User: The target is a type II toxin-antitoxin system HicB family antitoxin from Cytophagales: MKLTATIQKSEDGWFVGQIKELPAVIEQGKSVEELKKNLSEALEFYLETQRLLFDKTHQNQFFLKEEEFAFA

The starting design is an antibody Fv: VH: EVQLVESGGGLVQPGGSLRLSCAASGFTISRYDMHWVRQAPGKGLEWVAYINPSTGRISYADSVKGRFTISADTSKNTAYLQMNSLRAEDTAVYYCARADKFLQFAMDYWGQGTLVTVSS VL: DIQMTQSPSSLSASVGDRVTITCRASQSINDYFAWYQQKPGKAPKLLIYSATSLASGVPSRFSGSRSGTDFTLTISSLQPEDFATYYCQQYNISTNKFTFGQGTKVEIK

Predicted structure:
């Protein structure tokens, strides 16, 4: 599975990128390479934050188990 | 609890200087853009500047460029606005706000503001 | 720079009215656009981000929409606590600058 980033360049030479599939994930960088690295880190942080929020809001629910779900 | 507390406002003569502080708690400023937004008495909101403390990216409104300097100290979780060559039109309440990239740079938390008065 | 022209500058309305406030950008922008509410003596509060998304804790009577360069904030049924001044705000990626509209004061009729 691949995600798609939109990339724009600002007048000050910086790049701004946003993940189409997850529009909340936006980053910036001095180069496209730095931007891609920052987007990857922001995506990981976003997913971690969402897992923590889910746990906080579902403390009183019973779950049979948790499994990692890989999507091809 | 997310809080932003501005300080350093006061009365200053034209041509003078002031340094504003925005102390943050309940979050780490390195993960956000930190903004200054001002509001002259009876007027609307005017964006002044922002800093991204982690990347060092900075932007200023044209009205303050060259006179104001925004900075951040992540070890103190505090953003600053150094205001030099102050003019009467800089008189305003100065708000600190954080902007969240996950909210597409919307400013989701604001401080209470600190008043800066530039008068003889 | 992109200019944001907010209209009307003020309006009078009654509790229960449907209220519409418009912000027009001087040129095409992306959806990096927000609406804020400000009550006298208080800091602004975020209502809408990304032009249409409701911020956490904001009542569902508030909504945002976009048609081209026209952005609209709608309050479907005005409540007593909604009498305030409303500001639009945009971020221009090209210039790396933020701009607020001049505000719309909503007053009780």
């Amino acid at each position: 599975m691949k995600l798609t980033a939109t990339i724009q360049k600002s007048e000050d030479g910086w790049f701004v990128g946003q993940i189409k599939e997850l529009p909340a994930v936006i980053e910036q960088g001095k180069s496209v390479e730095e931007l891609k690295k920052n987007l990857s880190e922001a995506l990981e942080f976003y997913l971690e934050t969402q897992r923590l929020l889910f746990d906080k809001t579902h403390q009183n629910q019973f779950f049979l188990k948790e499994e990692e779900f890989a999507f091809a | 609890e997310v809080q932003l507390v501005e300080s350093g406002g006061g009365l200053v003569q034209p041509g003078g200087s002031l340094r504003l502080s925005c102390a943050a708690s309940g979050f780490t400023i390195s993960r956000y853009d930190m903004h200054w937004v001002r509001q002259a008495p009876g007027k609307g909101l005017e964006w002044v500047a922002y800093i991204n403390p982690s990347t060092g990216r900075i932007s200023y409104a044209d009205s303050v460029k060259g006179r104001f300097t925004i900075s951040a100290d992540t070890s103190k979780n505090t953003a600053y606005l150094q205001m030099n060559s102050l003019r009467a039109e800089d008189t305003a309440v100065y708000y600190c706000a954080r902007a969240d990239k996950f909210l597409q740079f919307a400013m989701d938390y604001w401080g209470q503001g600190t008043l800066v008065t530039v008068s003889s | 720079d992109i200019q944001m022209t907010q209209s009307p500058s003020s309006l009078s309305a009654s509790v229960g009215d449907r209220v519409t406030i418009t912000c027009r950008a001087s040129q095409s922008i992306n959806d990096y656009f927000a609406w804020y509410q400000q009550k006298p003596g208080k800091a602004p509060k975020l209502l809408i981000y990304s032009a249409t998304s409701l911020a956490s804790g904001v009542p569902s009577r508030f909504s945002g929409s976009r048609s081209g360069t026209d952005f609209t904030l709608t309050i479907s049924s005005l409540q007593p606590e909604d009498f305030a001044t409303y500001y639009c705000q945009q971020y221009n990626i090209s210039t790396n600058k933020f701009t607020f509209g001049q505000g719309t004061k909503v007053e009780i009729k």

How does it sit on the target?

Advisor: The structures and outcomes here are model predictions, and experiments might show something different. Numbering runs sequentially along each chain; H: and L: mark the binder's heavy and light chains, and target residues have no prefix.

In CDR-H2, H:R57 reaches S10, D12 and Q28 and, like H:T55, rests against W14. In CDR-H3, H:K101 pairs with E27, while H:Q104 and H:F105 cover I26. H:F102 lies against A24, V25 and the helical residues F45 and Y46, and H:R31 of CDR-H1 also meets F45. From the light chain, L:Y32 contacts Q18 and I26, L:I93 meets Q8, S10 and V16, and L:S94 hydrogen-bonds to E11.

User: What happens with H:D33->H/H:T55->P/H:R57->D?

Advisor: H:D33 only grazes Q28 and H:T55 leans on W14, while H:R57 hydrogen-bonds to S10 and Q28 and forms a salt bridge with D12. The variant ranks far worse than the start and cannot be placed reliably. Aspartate near D12 probably brings repulsion, though proline could also distort the loop.

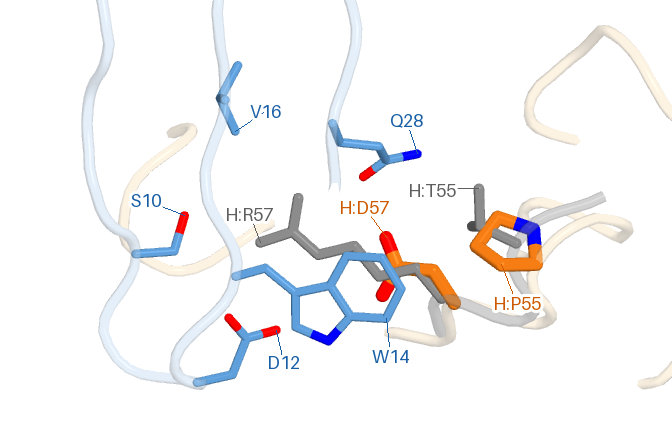
H:R57->D/H:T55->P is laid onto the earlier pose near S10, D12, W14 and Q28, with old side chains gray, new ones orange and target residues blue. The close-ups each come from a single predicted structure, whose polar contacts are dashed; the text counts only contacts that most of the models share.

User: And H:R31->Y/H:Y50->F/L:Y32->T?

Advisor: H:R31 rests on F45, H:Y50 brushes Q28, and L:Y32 in CDR-L1 hydrogen-bonds to Q18 while covering I26. The modelled interface deteriorates sharply, leaving no dependable pose. Threonine may be too short to do the tyrosine's job, but the heavy-chain changes could share the blame.

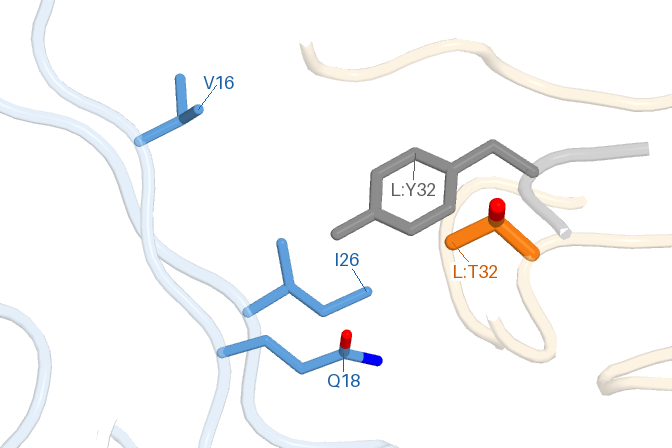
L:Y32->T is shown beside V16, Q18 and I26.

User: What about H:F105->L/L:Y32->S/L:T95->N?

Advisor: The rings of H:F105 and L:Y32 both lie against I26, and L:T95 hardly reaches E11. This variant ranks worse, and its position on the target is uncertain. Removing aromatic cover from the hydrophobic I26 is a plausible cause.

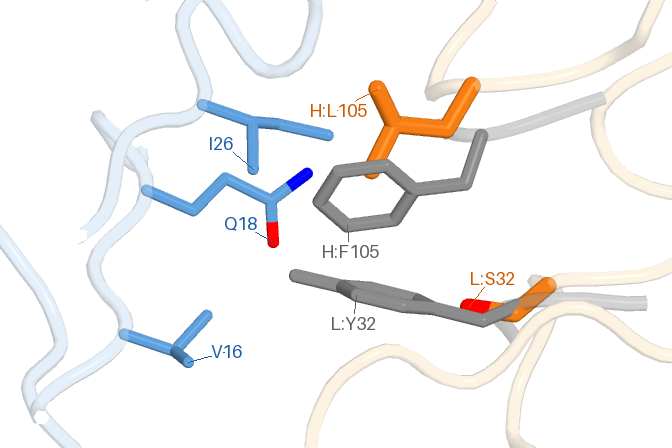
L:Y32->S/H:F105->L appears with V16, Q18 and I26.

User: How does H:R57->M/H:Q104->V/L:Y32->N fare?

Advisor: All the old residues make polar contacts: H:R57 with S10, D12 and Q28, H:Q104 with the P23 backbone, and L:Y32 with Q18. The result ranks far worse, so the start remains the running best. No trustworthy pose emerges. Methionine and valine cannot reproduce those polar bonds, which may matter, although no change is isolated.

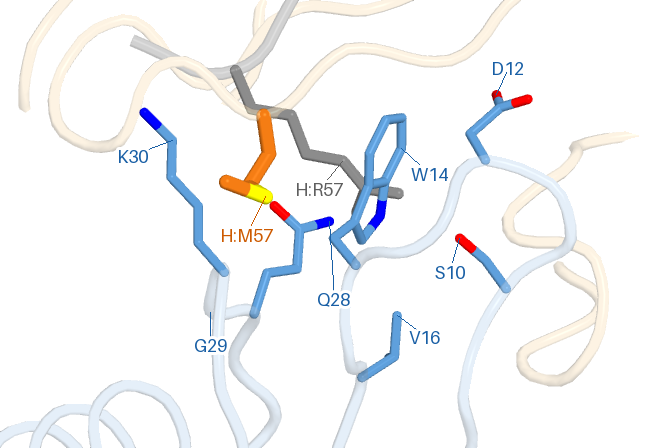
H:R57->M is drawn among target residues including S10, D12, W14 and Q28.

User: What does L:S94->L do alone?

Advisor: This CDR-L3 serine bonds to E11 through both backbone and side chain. The ranking is essentially unchanged, and the change is not kept. Leucine retains the backbone bond and loses the other, while L:N96 gains a hydrogen bond to D12. The serine hydroxyl therefore seems dispensable.

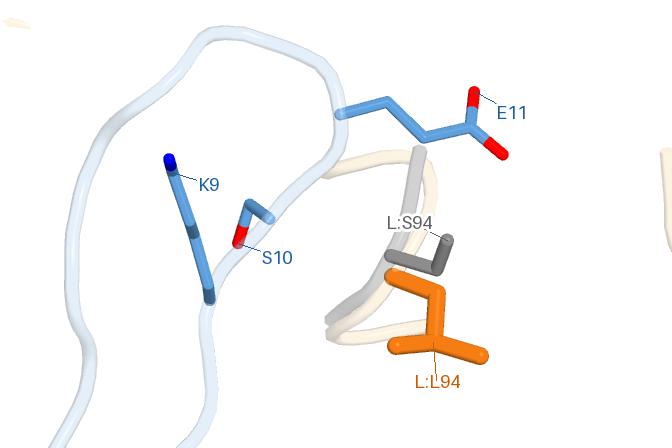
L:S94->L is shown next to K9, S10 and E11.

User: And H:T55->Y?

Advisor: The threonine in CDR-H2 touches only W14. The modelled interface improves, and this variant becomes the running best. Tyrosine keeps W14, extends to E27, Q28 and N38, and hydrogen-bonds to E27. Its long ring and polar tip appear to suit this partly aromatic, partly polar surface, outweighing the packing lost between H:R57 and Q28 and between H:F102 and both A24 and V25.

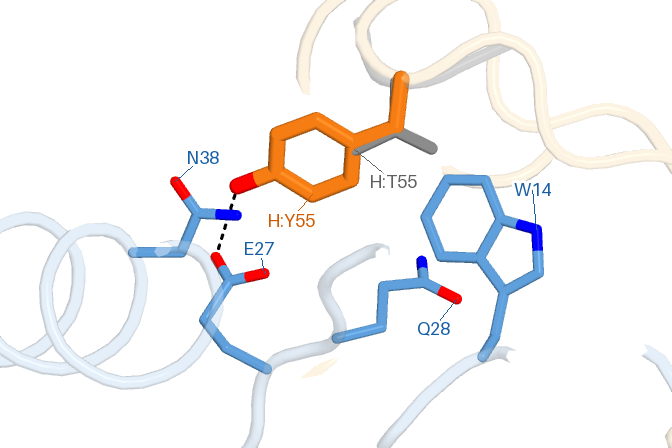
H:T55->Y appears with W14, E27, Q28 and N38.

User: On that background, what about H:R57->Y?

Advisor: The arginine still bonds to S10, D12 and Q28 and lies on W14. Replacing it ranks far worse. The new tyrosine meets W14 and hydrogen-bonds to E34, N38 and the backbone of Q28 and G29, but the S10 and D12 links vanish. H:Y55 also loses its E27 bond and its packing on W14 and Q28. The new contacts apparently cannot repay a lost salt bridge and a disturbed neighbor.

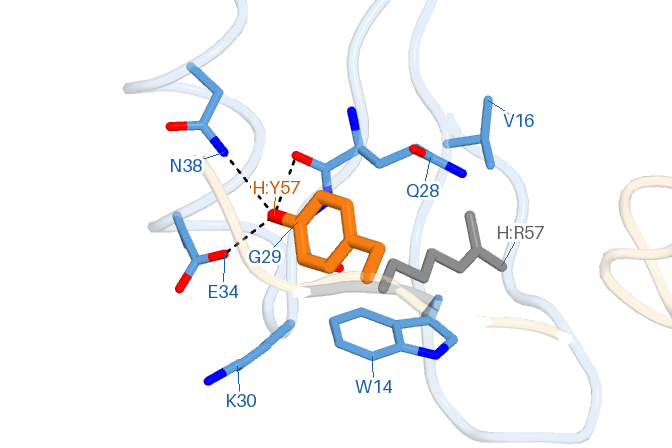
H:R57->Y is drawn with W14, Q28, G29, E34 and N38.

User: What comes of H:D100->E/L:T52->S/L:S94->K?

Advisor: H:D100 in CDR-H3 and L:T52 in CDR-L2 have no lasting target contact, and L:S94 holds E11 backbone to backbone. This variant ranks better, and all three changes carry forward. Lysine keeps the backbone bond and lies along E11, while the other two stay off the target. H:F102 regains A24, and H:K101 loses its packing on E27. A positive charge near E11 may help, but lysine cannot be credited alone.

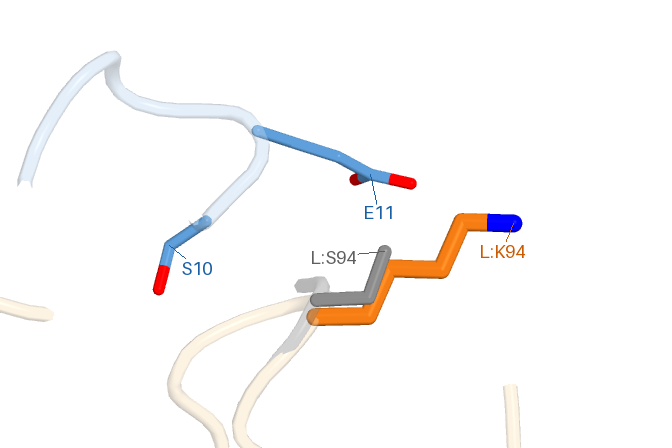
L:S94->K is shown beside S10 and E11.

User: How about L:T95->I?

Advisor: This CDR-L3 threonine only skims E11. The modelled interface deteriorates, so threonine stays. Isoleucine touches E11 just as lightly, and L:N96 gains a hydrogen bond to D12; the contacts do not explain the decline.

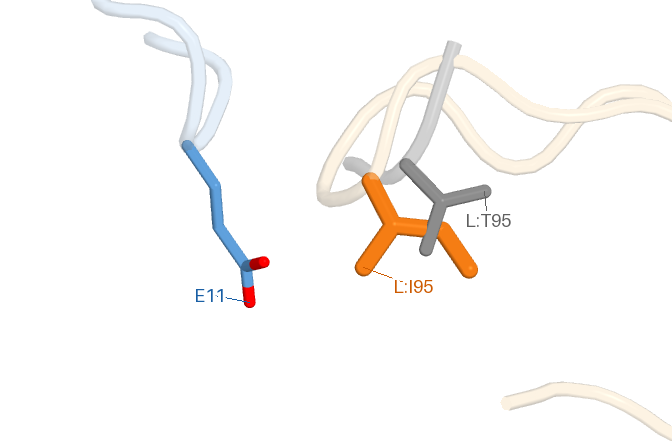
L:T95->I appears next to E11.

User: And H:R57->E?

Advisor: Arginine here pairs with D12, besides contacting S10, W14 and Q28. The variant ranks far worse than the running best, with no reliable placement. The charge reversal probably swaps attraction to D12 for repulsion, and glutamate cannot donate the hydrogen bonds that arginine can.

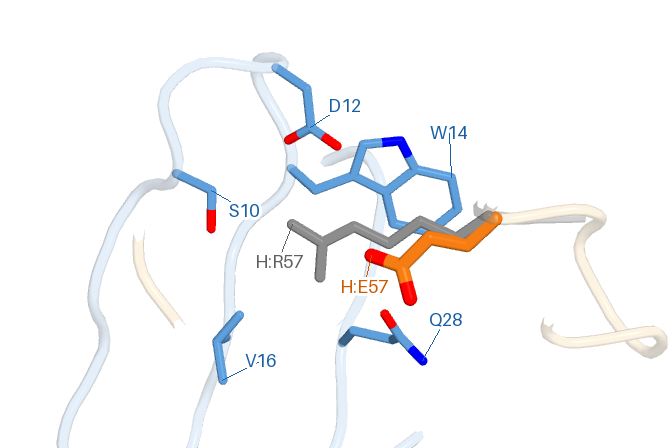
H:R57->E is laid onto the earlier pose near S10, D12, W14 and Q28.

User: What happens with H:Y55->N/H:K101->Q/H:Q104->G?

Advisor: H:Y55 spans W14, E27, Q28 and N38. H:K101 forms a salt bridge with E27 and touches F45, and H:Q104 bonds to the P23 backbone and rests on I26. The combination ranks worse. Asparagine keeps only W14, glutamine offers E27 a neutral hydrogen bond, and glycine scarcely reaches I26. Each site loses contact, so the cost may be shared.

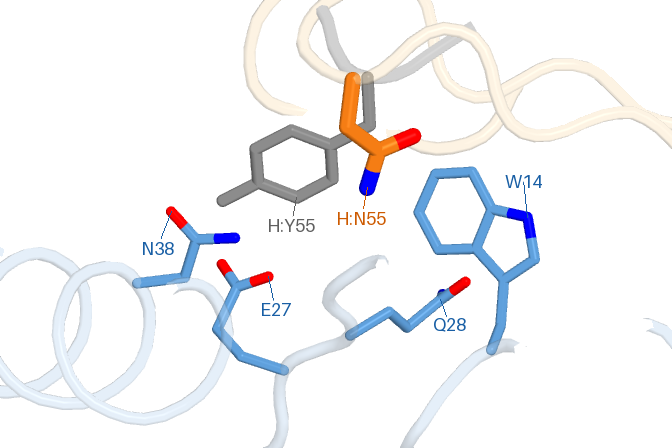
H:Y55->N is drawn with W14, E27, Q28 and N38.

User: What about L:N96->P?

Advisor: This CDR-L3 asparagine has only a glancing contact with D12. With proline, the modelled interface deteriorates. The ring settles against D12, but L:K94 stops packing on E11, perhaps because proline constrains the loop's backbone.

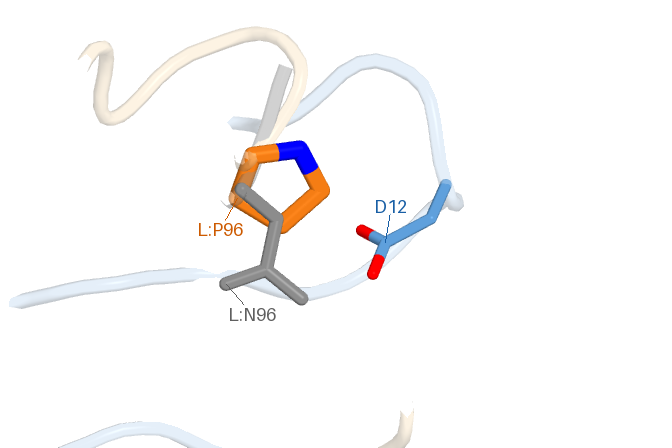
L:N96->P is shown beside D12.

User: How does H:Y55->N/H:R57->K/L:I93->P do?

Advisor: H:Y55 and H:R57 hold the region around W14, including E27, Q28, S10 and D12, while L:I93 lies on Q8 and V16 with a backbone bond to S10. This variant ranks far worse. Proline preserves the isoleucine's contacts, but asparagine retains only W14. Lysine keeps W14 and the D12 salt bridge without bonding to S10 or Q28. New Q28 bonds from H:Y50 and L:Y91 do not rescue it. Charge alone may be insufficient at H:57, though the accompanying changes cloud that inference.

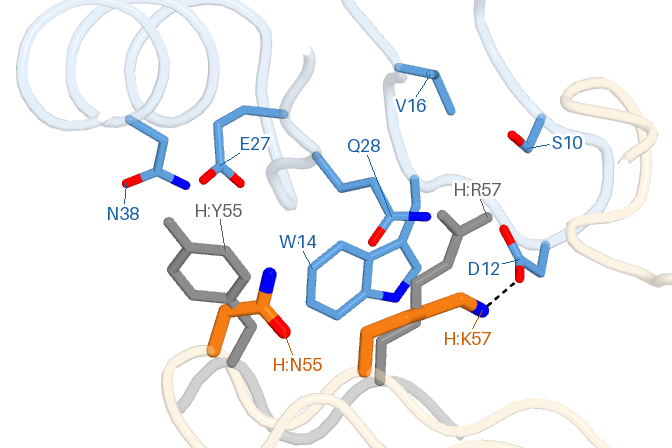
H:Y55->N/H:R57->K appears with S10, D12, W14, E27, Q28 and N38.

User: And H:D33->S/H:F102->M/H:F105->L?

Advisor: H:D33 brushes Q28, H:F102 sits against A24, F45 and Y46, and H:F105 covers I26. The modelled interface deteriorates greatly. Serine makes no stable contact, and methionine touches Y46 and T49 but misses A24 and F45. Leucine still meets I26, although H:Q104 no longer does. Broad rings probably fill these hydrophobic surfaces better than the aliphatic replacements.

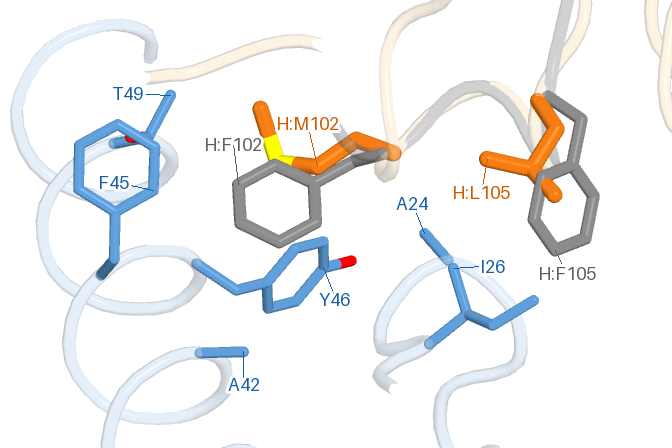
H:F102->M/H:F105->L is drawn with A24, I26, F45, Y46 and T49.

User: What does H:A99->E/H:Q104->F/H:D108->L give?

Advisor: Of these CDR-H3 residues, only H:Q104 steadily engages the target, at the P23 backbone and I26. The variant ranks better and becomes the running best. Phenylalanine gives up the hydrogen bond and spreads over P23, A24 and I26, a nonpolar patch that plausibly prefers a ring. H:E99 and H:L108 make no steady contact, but they could contribute by shaping the loop.

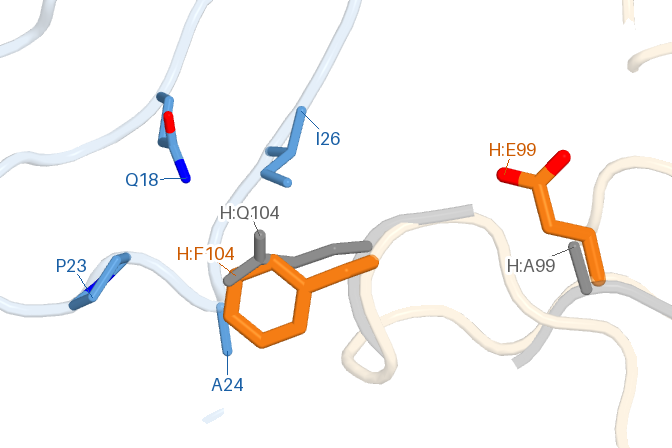
H:Q104->F/H:A99->E is shown with Q18, P23, A24 and I26.

User: What about L:F98->Y?

Advisor: This CDR-L3 phenylalanine has no persistent contact with the target. The ranking stays about level, and the running best stands. Tyrosine also stays off the target, and a new bond from H:Y50 to Q28 brings no evident benefit.

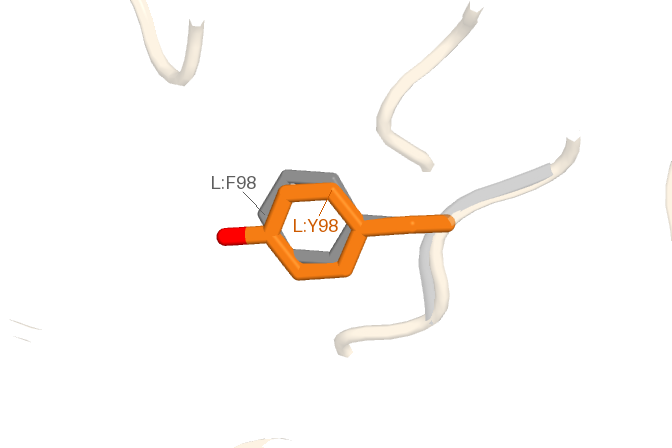
L:F98->Y is shown with no target residue near enough to draw.

User: Which design is best overall?

Advisor: It carries H:T55->Y/H:A99->E/H:D100->E/H:Q104->F/H:D108->L/L:T52->S/L:S94->K. It ranks far better than the start, and its interface is predicted with confidence.

Its sequence is: VH: EVQLVESGGGLVQPGGSLRLSCAASGFTISRYDMHWVRQAPGKGLEWVAYINPSYGRISYADSVKGRFTISADTSKNTAYLQMNSLRAEDTAVYYCAREEKFLFFAMLYWGQGTLVTVSS VL: DIQMTQSPSSLSASVGDRVTITCRASQSINDYFAWYQQKPGKAPKLLIYSASSLASGVPSRFSGSRSGTDFTLTISSLQPEDFATYYCQQYNIKTNKFTFGQGTKVEIK

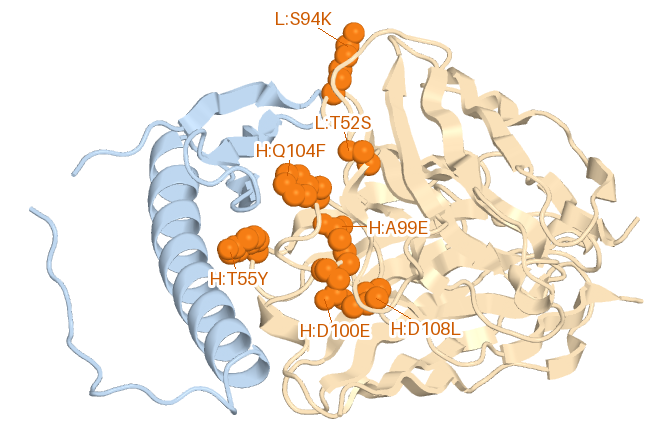
The whole final complex shows the target in pale blue and the binder in pale orange, with side chains that differ from the start as orange spheres.

User: What does this target want from a binder?

Advisor: The predictions most clearly favor arginine at H:57, combining a salt bridge to D12 with hydrogen bonds to S10 and Q28, and tyrosine at H:55, reaching across W14, E27, Q28 and N38. Single changes support both.

They also favor aromatic cover of the hydrophobic surface: H:F102 on A24, F45 and Y46, H:F104 on P23, A24 and I26, and H:F105 and L:Y32 around I26, with the tyrosine bonding to Q18. Lysines at H:101 and L:94 appear to suit the acidic E27 and E11, while backbone bonds from L:93 and L:94 hold S10 and E11. These side-chain preferences are less certain, since they come from combined changes.

The predictions argue against replacing H:R57, whether with an acid or a ring, against shrinking the interface aromatics, and against isoleucine at L:95 or proline at L:96, even though those positions hardly touch the target. Extra hydrogen bonds do not by themselves raise the ranking, so the favored approach is to extend packing while keeping the charged anchors intact.